# Minibinder substitutions against a Paraburkholderia DUF1488 family protein

Target: MSSIPLIWAAVPHNSDGVVFQIQLGRGLQRFHVSRRVLEDVFGLERKASDARQLELFYVHEQRILARASAKRSLASSATVSLQATDFGVSNDRERWERPSGIAHGLM

Starting binder: MSEEDLKEAKELISKIIELVKEIREELKSFDKDTPEEEVEDKRAEWGSKFYEYLSKLRDLGFISDETKAFLLRKFAKFIEYLARKYRQ

Modelled complex:
Amino acid sequence: MSSIPLIWAAVPHNSDGVVFQIQLGRGLQRFHVSRRVLEDVFGLERKASDARQLELFYVHEQRILARASAKRSLASSATVSLQATDFGVSNDRERWERPSGIAHGLM
Amino acid sequence: MSEEDLKEAKELISKIIELVKEIREELKSFDKDTPEEEVEDKRAEWGSKFYEYLSKLRDLGFISDETKAFLLRKFAKFIEYLARKYRQ
């Protein structure tokens, strides 16, 4: 099985998580996983350094890249933000039933 | 493996070496005043070139898909490390 190609990853100047780009079939797609998502999903400590954010990103790289590739935007080169729900973490603020009108394909 | 394939692989390796030299020189020119968007665009440019060269080496049979993915990851980490070092 081939790995999803990671082209680059970095912490932006505002220290809000990790911005990264992967090769997807026809081109490149840029993604952002926020500090909040790293905290809520991956256990990042509060006020963690940029280096720590990158470390945690790489520890979970395979899962993050797999979920990013499943969420890609086909119509735009804009950065796609990953949410906690993209990793199967329920959000108490979401009152909606999980995709009751949508087939199982997102699982 | 043909002699033409070996010659092409040597050219690709030379292009990789030149790319690394270019990256080092450009990173030295970046400072705290360099717009973040400009740095991100250069990272995309460098990473895409490296990906292209590795893909051609894979197509020629010199490296596997797994080796290509590994080298891309090491390259991304290396460039990020250098970029952070020079901007501090």

All structures and binding effects described here are computed rather than measured.

## Binder helices 2 and 3

Trial 1, Y51F/K77F, ranks worse than the starting design, which serves as the parent. In the parent, Y51 on helix 2 rests against target P5, I7 and Q23, and K77 on helix 3 lies against target Y58. The substitutions remove a hydroxyl and a charge, but the variant cannot be placed reliably, so its contacts are unknown.

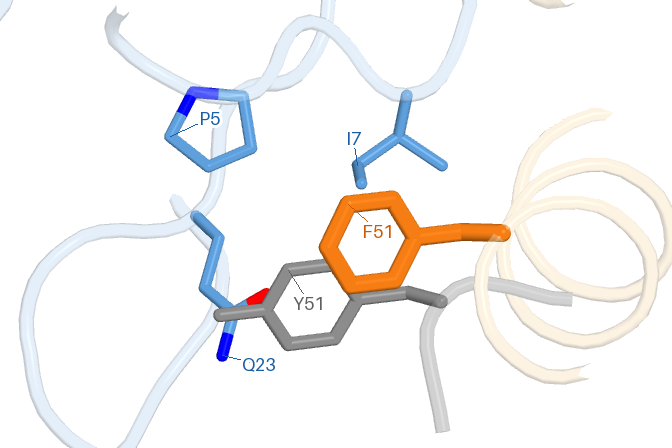
Y51F near target P5, I7 and Q23, with the old side chain in gray, the new one in orange and target residues in blue. Throughout, dashed lines are the polar contacts of just the one model drawn; the discussion ignores those that don't recur across predictions.

Trial 2, R24K/D41E/E80L, is predicted to weaken binding. Binder R24 on helix 1 has no stable target contact, D41 grazes target R30, and E80 meets target A10 and L54. Leucine might be expected to suit those nonpolar neighbours, but the pose is uncertain and the three effects cannot be separated.

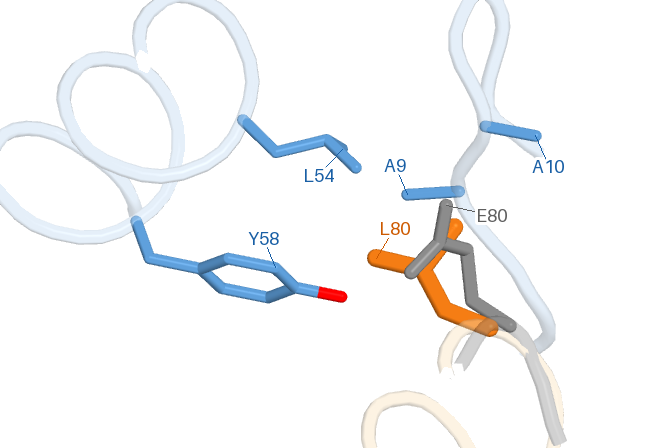
E80L overlaid on the parent's pose, with target A9, A10, L54 and Y58.

In trial 3, E40K/R73Q underperforms in silico. The parent's E40 touches target W8 and forms a salt bridge with target R30, while its R73 pairs with target E61. Reversing one charge and removing the other plausibly costs both bridges, although no dependable pose confirms this.

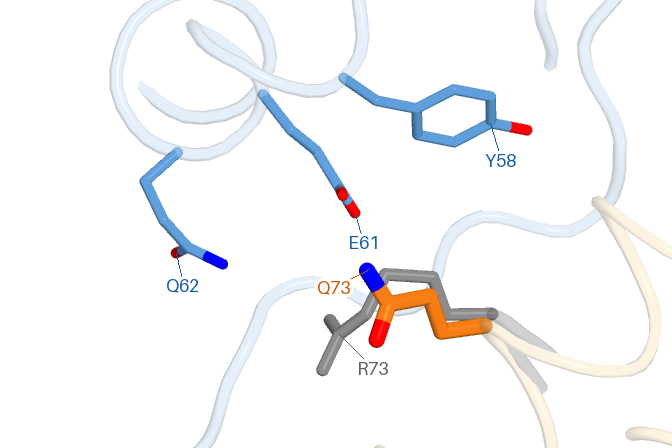
R73Q overlaid on the parent's pose, with target Y58, E61 and Q62.

E40Q/D65N/R84K, trial 4, scores below the parent. Glutamine removes the charge facing target R30, lysine alters the partner of target D50, and binder D65 has no consistent contact to lose. Weaker charge pairing is a possible cause, but the binding mode is unresolved.

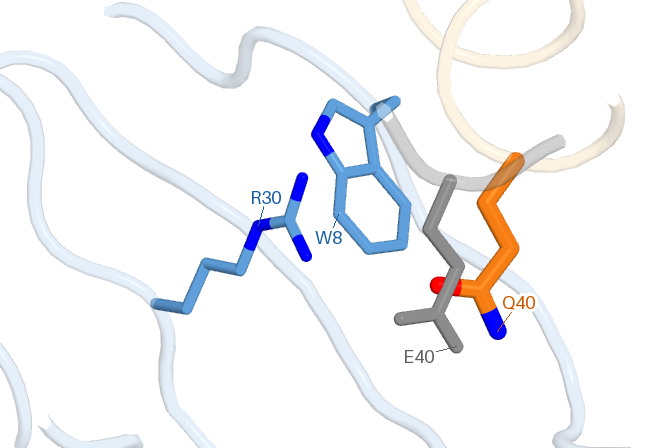
E40Q with target W8 and R30.

Trial 5 tests K77F alone and is predicted to bind more weakly. A phenyl ring could in principle pack against target Y58 as the lysine does, yet in this background it yields no well-defined complex.

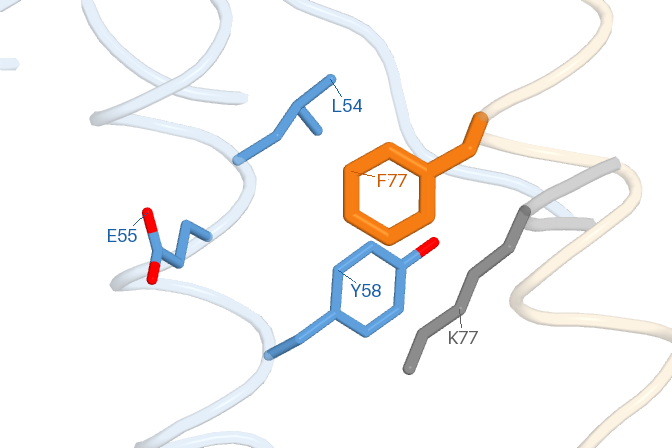
K77F with target L54, E55 and Y58.

Trial 6, E36L/Y51G, ranks worse. Binder E36 lies against target P12 and H13 and hydrogen-bonds to the H13 backbone, which a leucine side chain cannot do. Glycine removes the ring covering target P5 and I7 and tends to destabilize helices. Either could matter, as the pose is again uncertain.

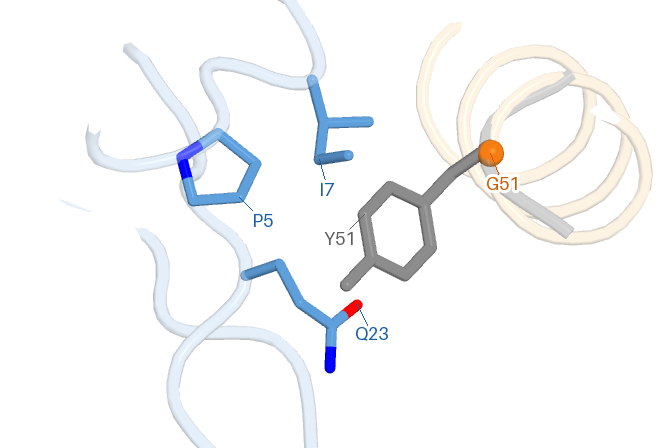
Y51G overlaid on the parent's pose, with target P5, I7 and Q23.

## The target's N-terminal segment and Y58 helix

Trial 7, Y51F/L72Q/K77F, is predicted to bind much more tightly and becomes the parent. The pose shifts, with F51 covering target P5, L6 and I7, and F77 lying along target A51, L54, E55 and Y58. Binder L72 touched target P5, whereas Q72 sits lightly against L6, I7 and Y58. Binder R73 trades its E61 salt bridge for packing on target Y58, and binder R43 gains contact with target A10 and a hydrogen bond to the V11 backbone.

Only L72Q distinguishes this variant from trial 1, so it is decisive in the presence of the two phenylalanines. It may permit a pose in which both rings find nonpolar surface, though its own light contacts do not explain the gain.

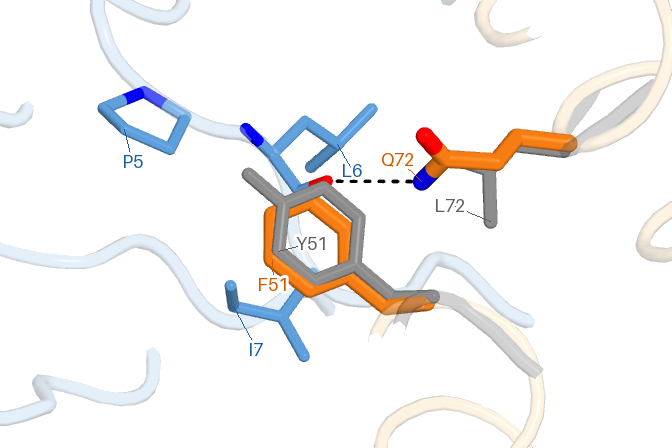
Y51F and L72Q with target P5, L6 and I7, the old binder overlaid on the new pose.

In trial 8, E40R/A76I scores far below the parent. Binder E40, now against target V19, still pairs with R30, and binder A76 sits against target Y58. Arginine would face a like charge and isoleucine may crowd a close fit, but the model settles on no pose that could tell these apart.

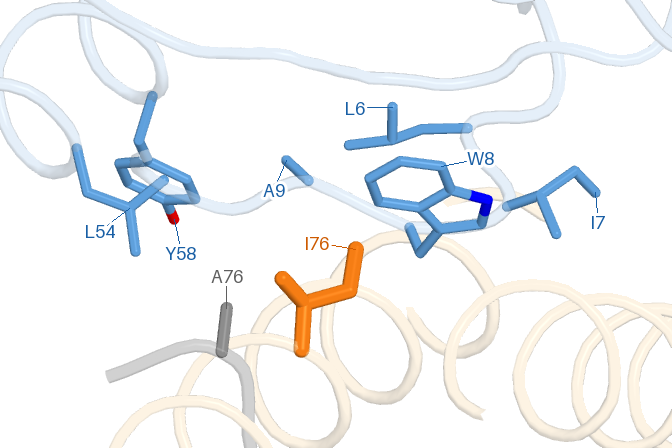
A76I with target L6, I7, W8, A9, L54 and Y58.

Trial 9, A44Y/A76G/F77Y, is predicted to weaken binding sharply. It puts a large ring where binder A44 meets target W8, removes the methyl group touching target Y58, and adds a hydroxyl to the ring beside target L54. Each could disturb close packing, although no reliable complex emerges.

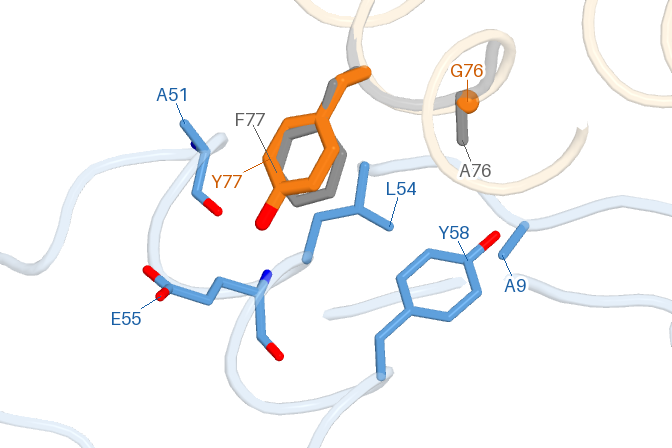
F77Y and A76G overlaid on the parent's pose, with target A9, A51, L54, E55 and Y58.

## The P12–H13 loop, R30 and D50

V39T/E40D/R73K, trial 10, ranks worse. T39 gives up the valine's contact with target H13. D40 touches target W8 instead of V19 and no longer pairs with R30, perhaps because it is too short. K73 keeps target Y58 and regains the E61 bridge, but the R43–V11 hydrogen bond and the binder's F51–L6 and A76–Y58 contacts with the target disappear.

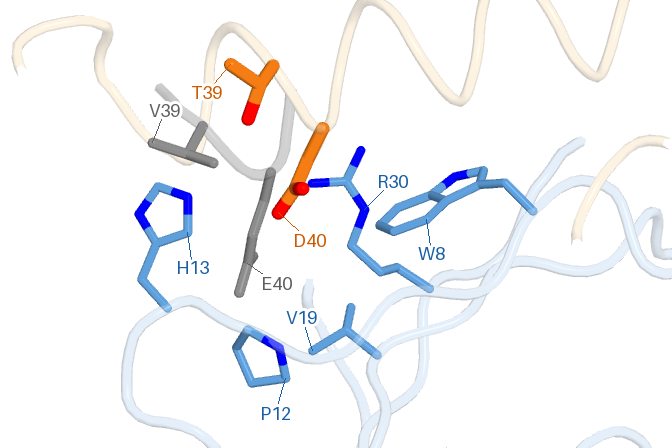
E40D and V39T with target W8, P12, H13, V19 and R30.

Trial 11, E36S/V39S/F51V, underperforms by a wide margin in silico. The serines all but release target P12 and H13, including the hydrogen bond from binder E36, and V51 retains only I7 of the target's P5–I7 patch. Binder R43 and E80 also lose interactions with target V11. The smaller side chains appear to loosen several regions at once.

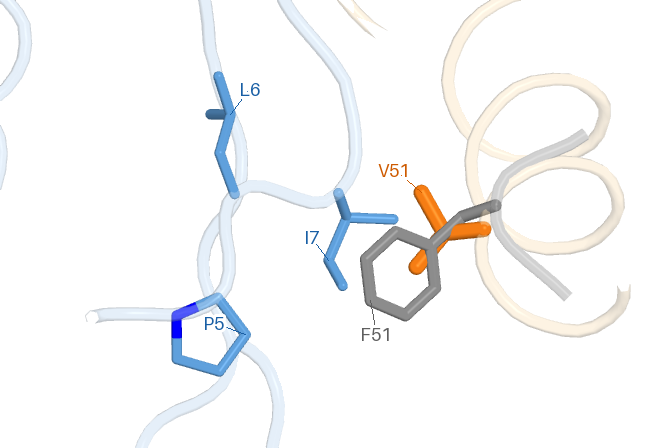
F51V with target P5, L6 and I7.

In trial 12, D41S/E80H is predicted to bind more weakly. Serine forfeits the parent's salt bridge from D41 to target R30. Histidine removes a negative charge near target D50 and packs against that residue, but loses the glutamate's contacts with target A10 and V11, including a backbone hydrogen bond. Binder R87 also leaves target H13. These losses may outweigh any relief of repulsion.

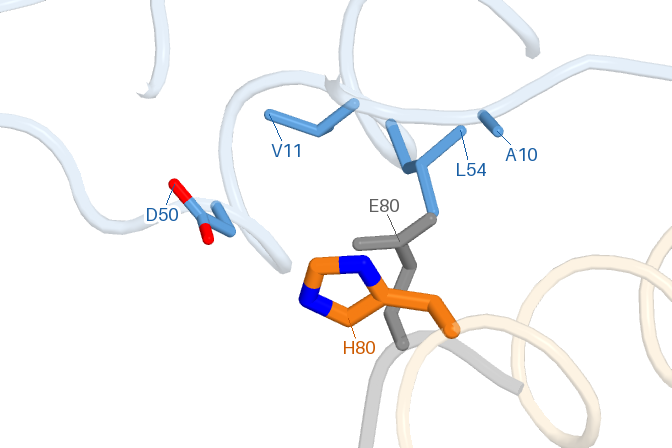
E80H with target A10, V11, D50 and L54.

Trial 13, E80L alone, ranks far better and is carried forward. Leucine gives up the hydrogen bond to target V11 but packs against V11, D50 and A51. The likely benefit is nonpolar packing without an acid beside D50. The same substitution was part of the lower-ranking trial 2, with different companions and before the pose shifted.

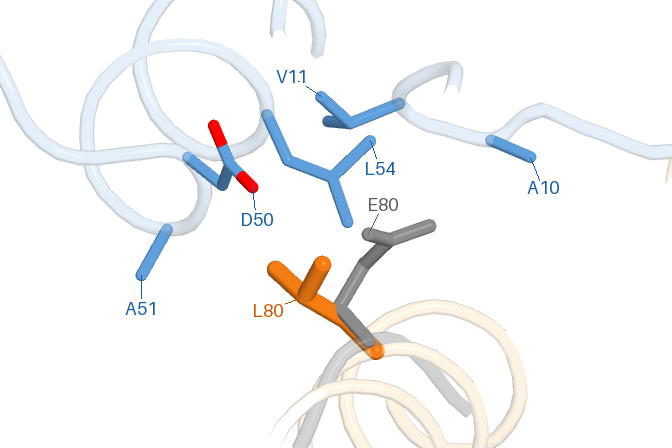
E80L with target A10, V11, D50, A51 and L54.

## The W8 strand and neighbouring contacts

Trial 14, A76P, is predicted to weaken binding greatly. Proline keeps the alanine's contact with target Y58 and adds L54, and binder R73 recovers its bridge to target E61. However, binder F51 loses target P5 and L6. Proline lacks the amide hydrogen a helix needs, so it may distort helix 3 and unseat the binder.

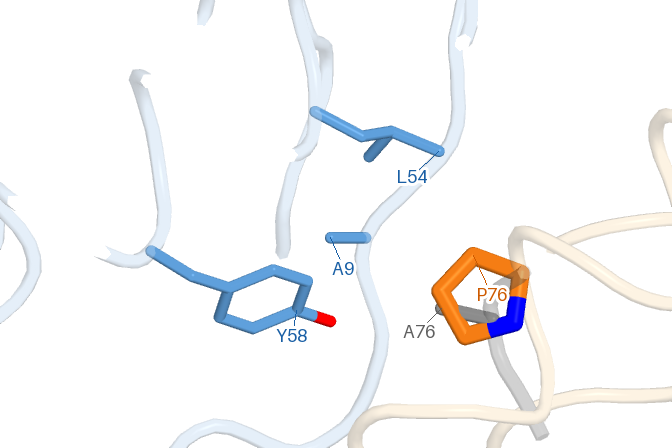
A76P with target A9, L54 and Y58.

A44S/F51E/F77V, trial 15, scores far below the parent. S44 keeps target W8 and adds a hydrogen bond to Q21. E51, however, touches only I7 of the nonpolar patch, and V77 merely brushes L54 where phenylalanine spanned the target helix. The loss of the two rings is the likeliest explanation, although neither is removed alone.

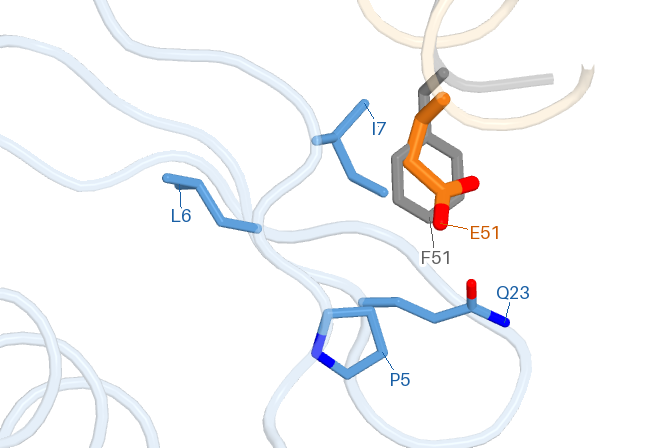
F51E with target P5, L6, I7 and Q23.

In trial 16, R43Q/S48T is predicted to strengthen binding and becomes the parent. Q43 loses the arginine's hydrogen bond to target V11 and only skims W8 and A10. T48 adds a light touch on target W8 to the serine's slight contacts with I7 and Q21. Meanwhile, binder R84 gains hydrogen bonds to the target backbone at V11 and P12. The benefit may therefore be indirect, and it cannot be assigned to either substitution.

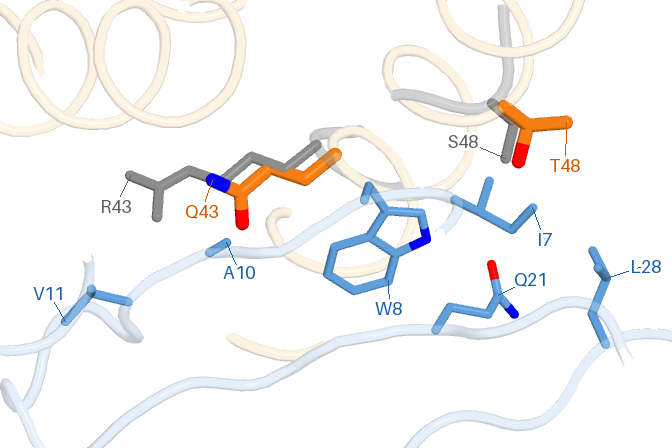
R43Q and S48T with target I7, W8, A10, V11, Q21 and L28.

Trial 17, E40R/L80F, ranks far worse. R40 packs against target W8 and V19 but cannot form the glutamate's salt bridge with R30. F80 retains target D50 and A51 but loses V11, and binder R84 loses its bonds to the V11 and P12 backbone. Charge reversal and extra bulk beside the loop could both contribute.

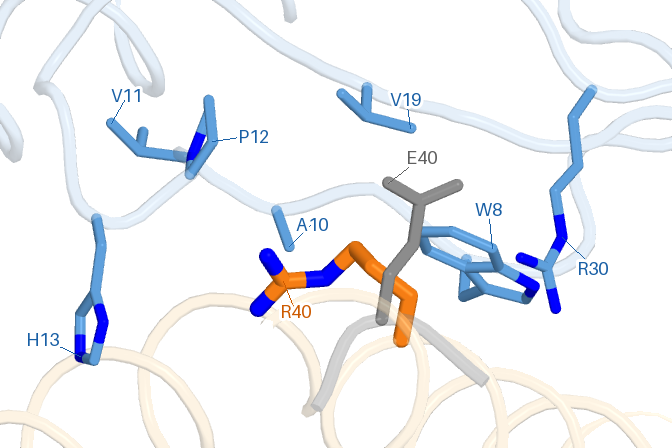
E40R with target W8, A10, V11, P12, H13, V19 and R30.

## The interface as a whole

The best design comes from trial 16 and carries R43Q/S48T/Y51F/L72Q/K77F/E80L. It ranks far better than the starting binder, and its interface is predicted with confidence.

Final binder: MSEEDLKEAKELISKIIELVKEIREELKSFDKDTPEEEVEDKQAEWGTKFFEYLSKLRDLGFISDETKAFLQRKFAFFILYLARKYRQ

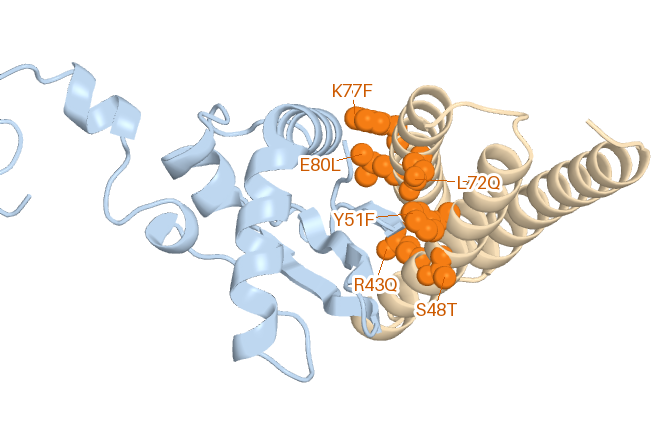
The final complex, with the target in pale blue, the binder in pale orange and side chains that differ from the start as orange spheres.

The predictions favor phenylalanine at binder position 51 over target P5–I7, phenylalanine at 77 along the target's A51–Y58 helix, and leucine at 80 between target V11, D50 and A51. The two rings are favored in combination with Q72, which in the final model hydrogen-bonds to the target backbone at L6 and I7. Alanines at binder positions 44 and 76 fit against target W8 and Y58 respectively, and binder R73 also packs on Y58.

Around this core, the favored design pairs binder E40 and D41 with target R30, and binder R84 with target D50. It holds the target's V11–H13 loop through hydrogen bonds from E36 and R84 to its backbone, and through packing by R87, with Q43 and T48 retained as a pair.

The clearest features to avoid are proline at binder position 76 and, in this pose, glutamate at 80. Variants that replace E40, put smaller or charged side chains in place of the rings at 51 or 77, or place an aromatic residue at 80 also rank worse, though always alongside other substitutions.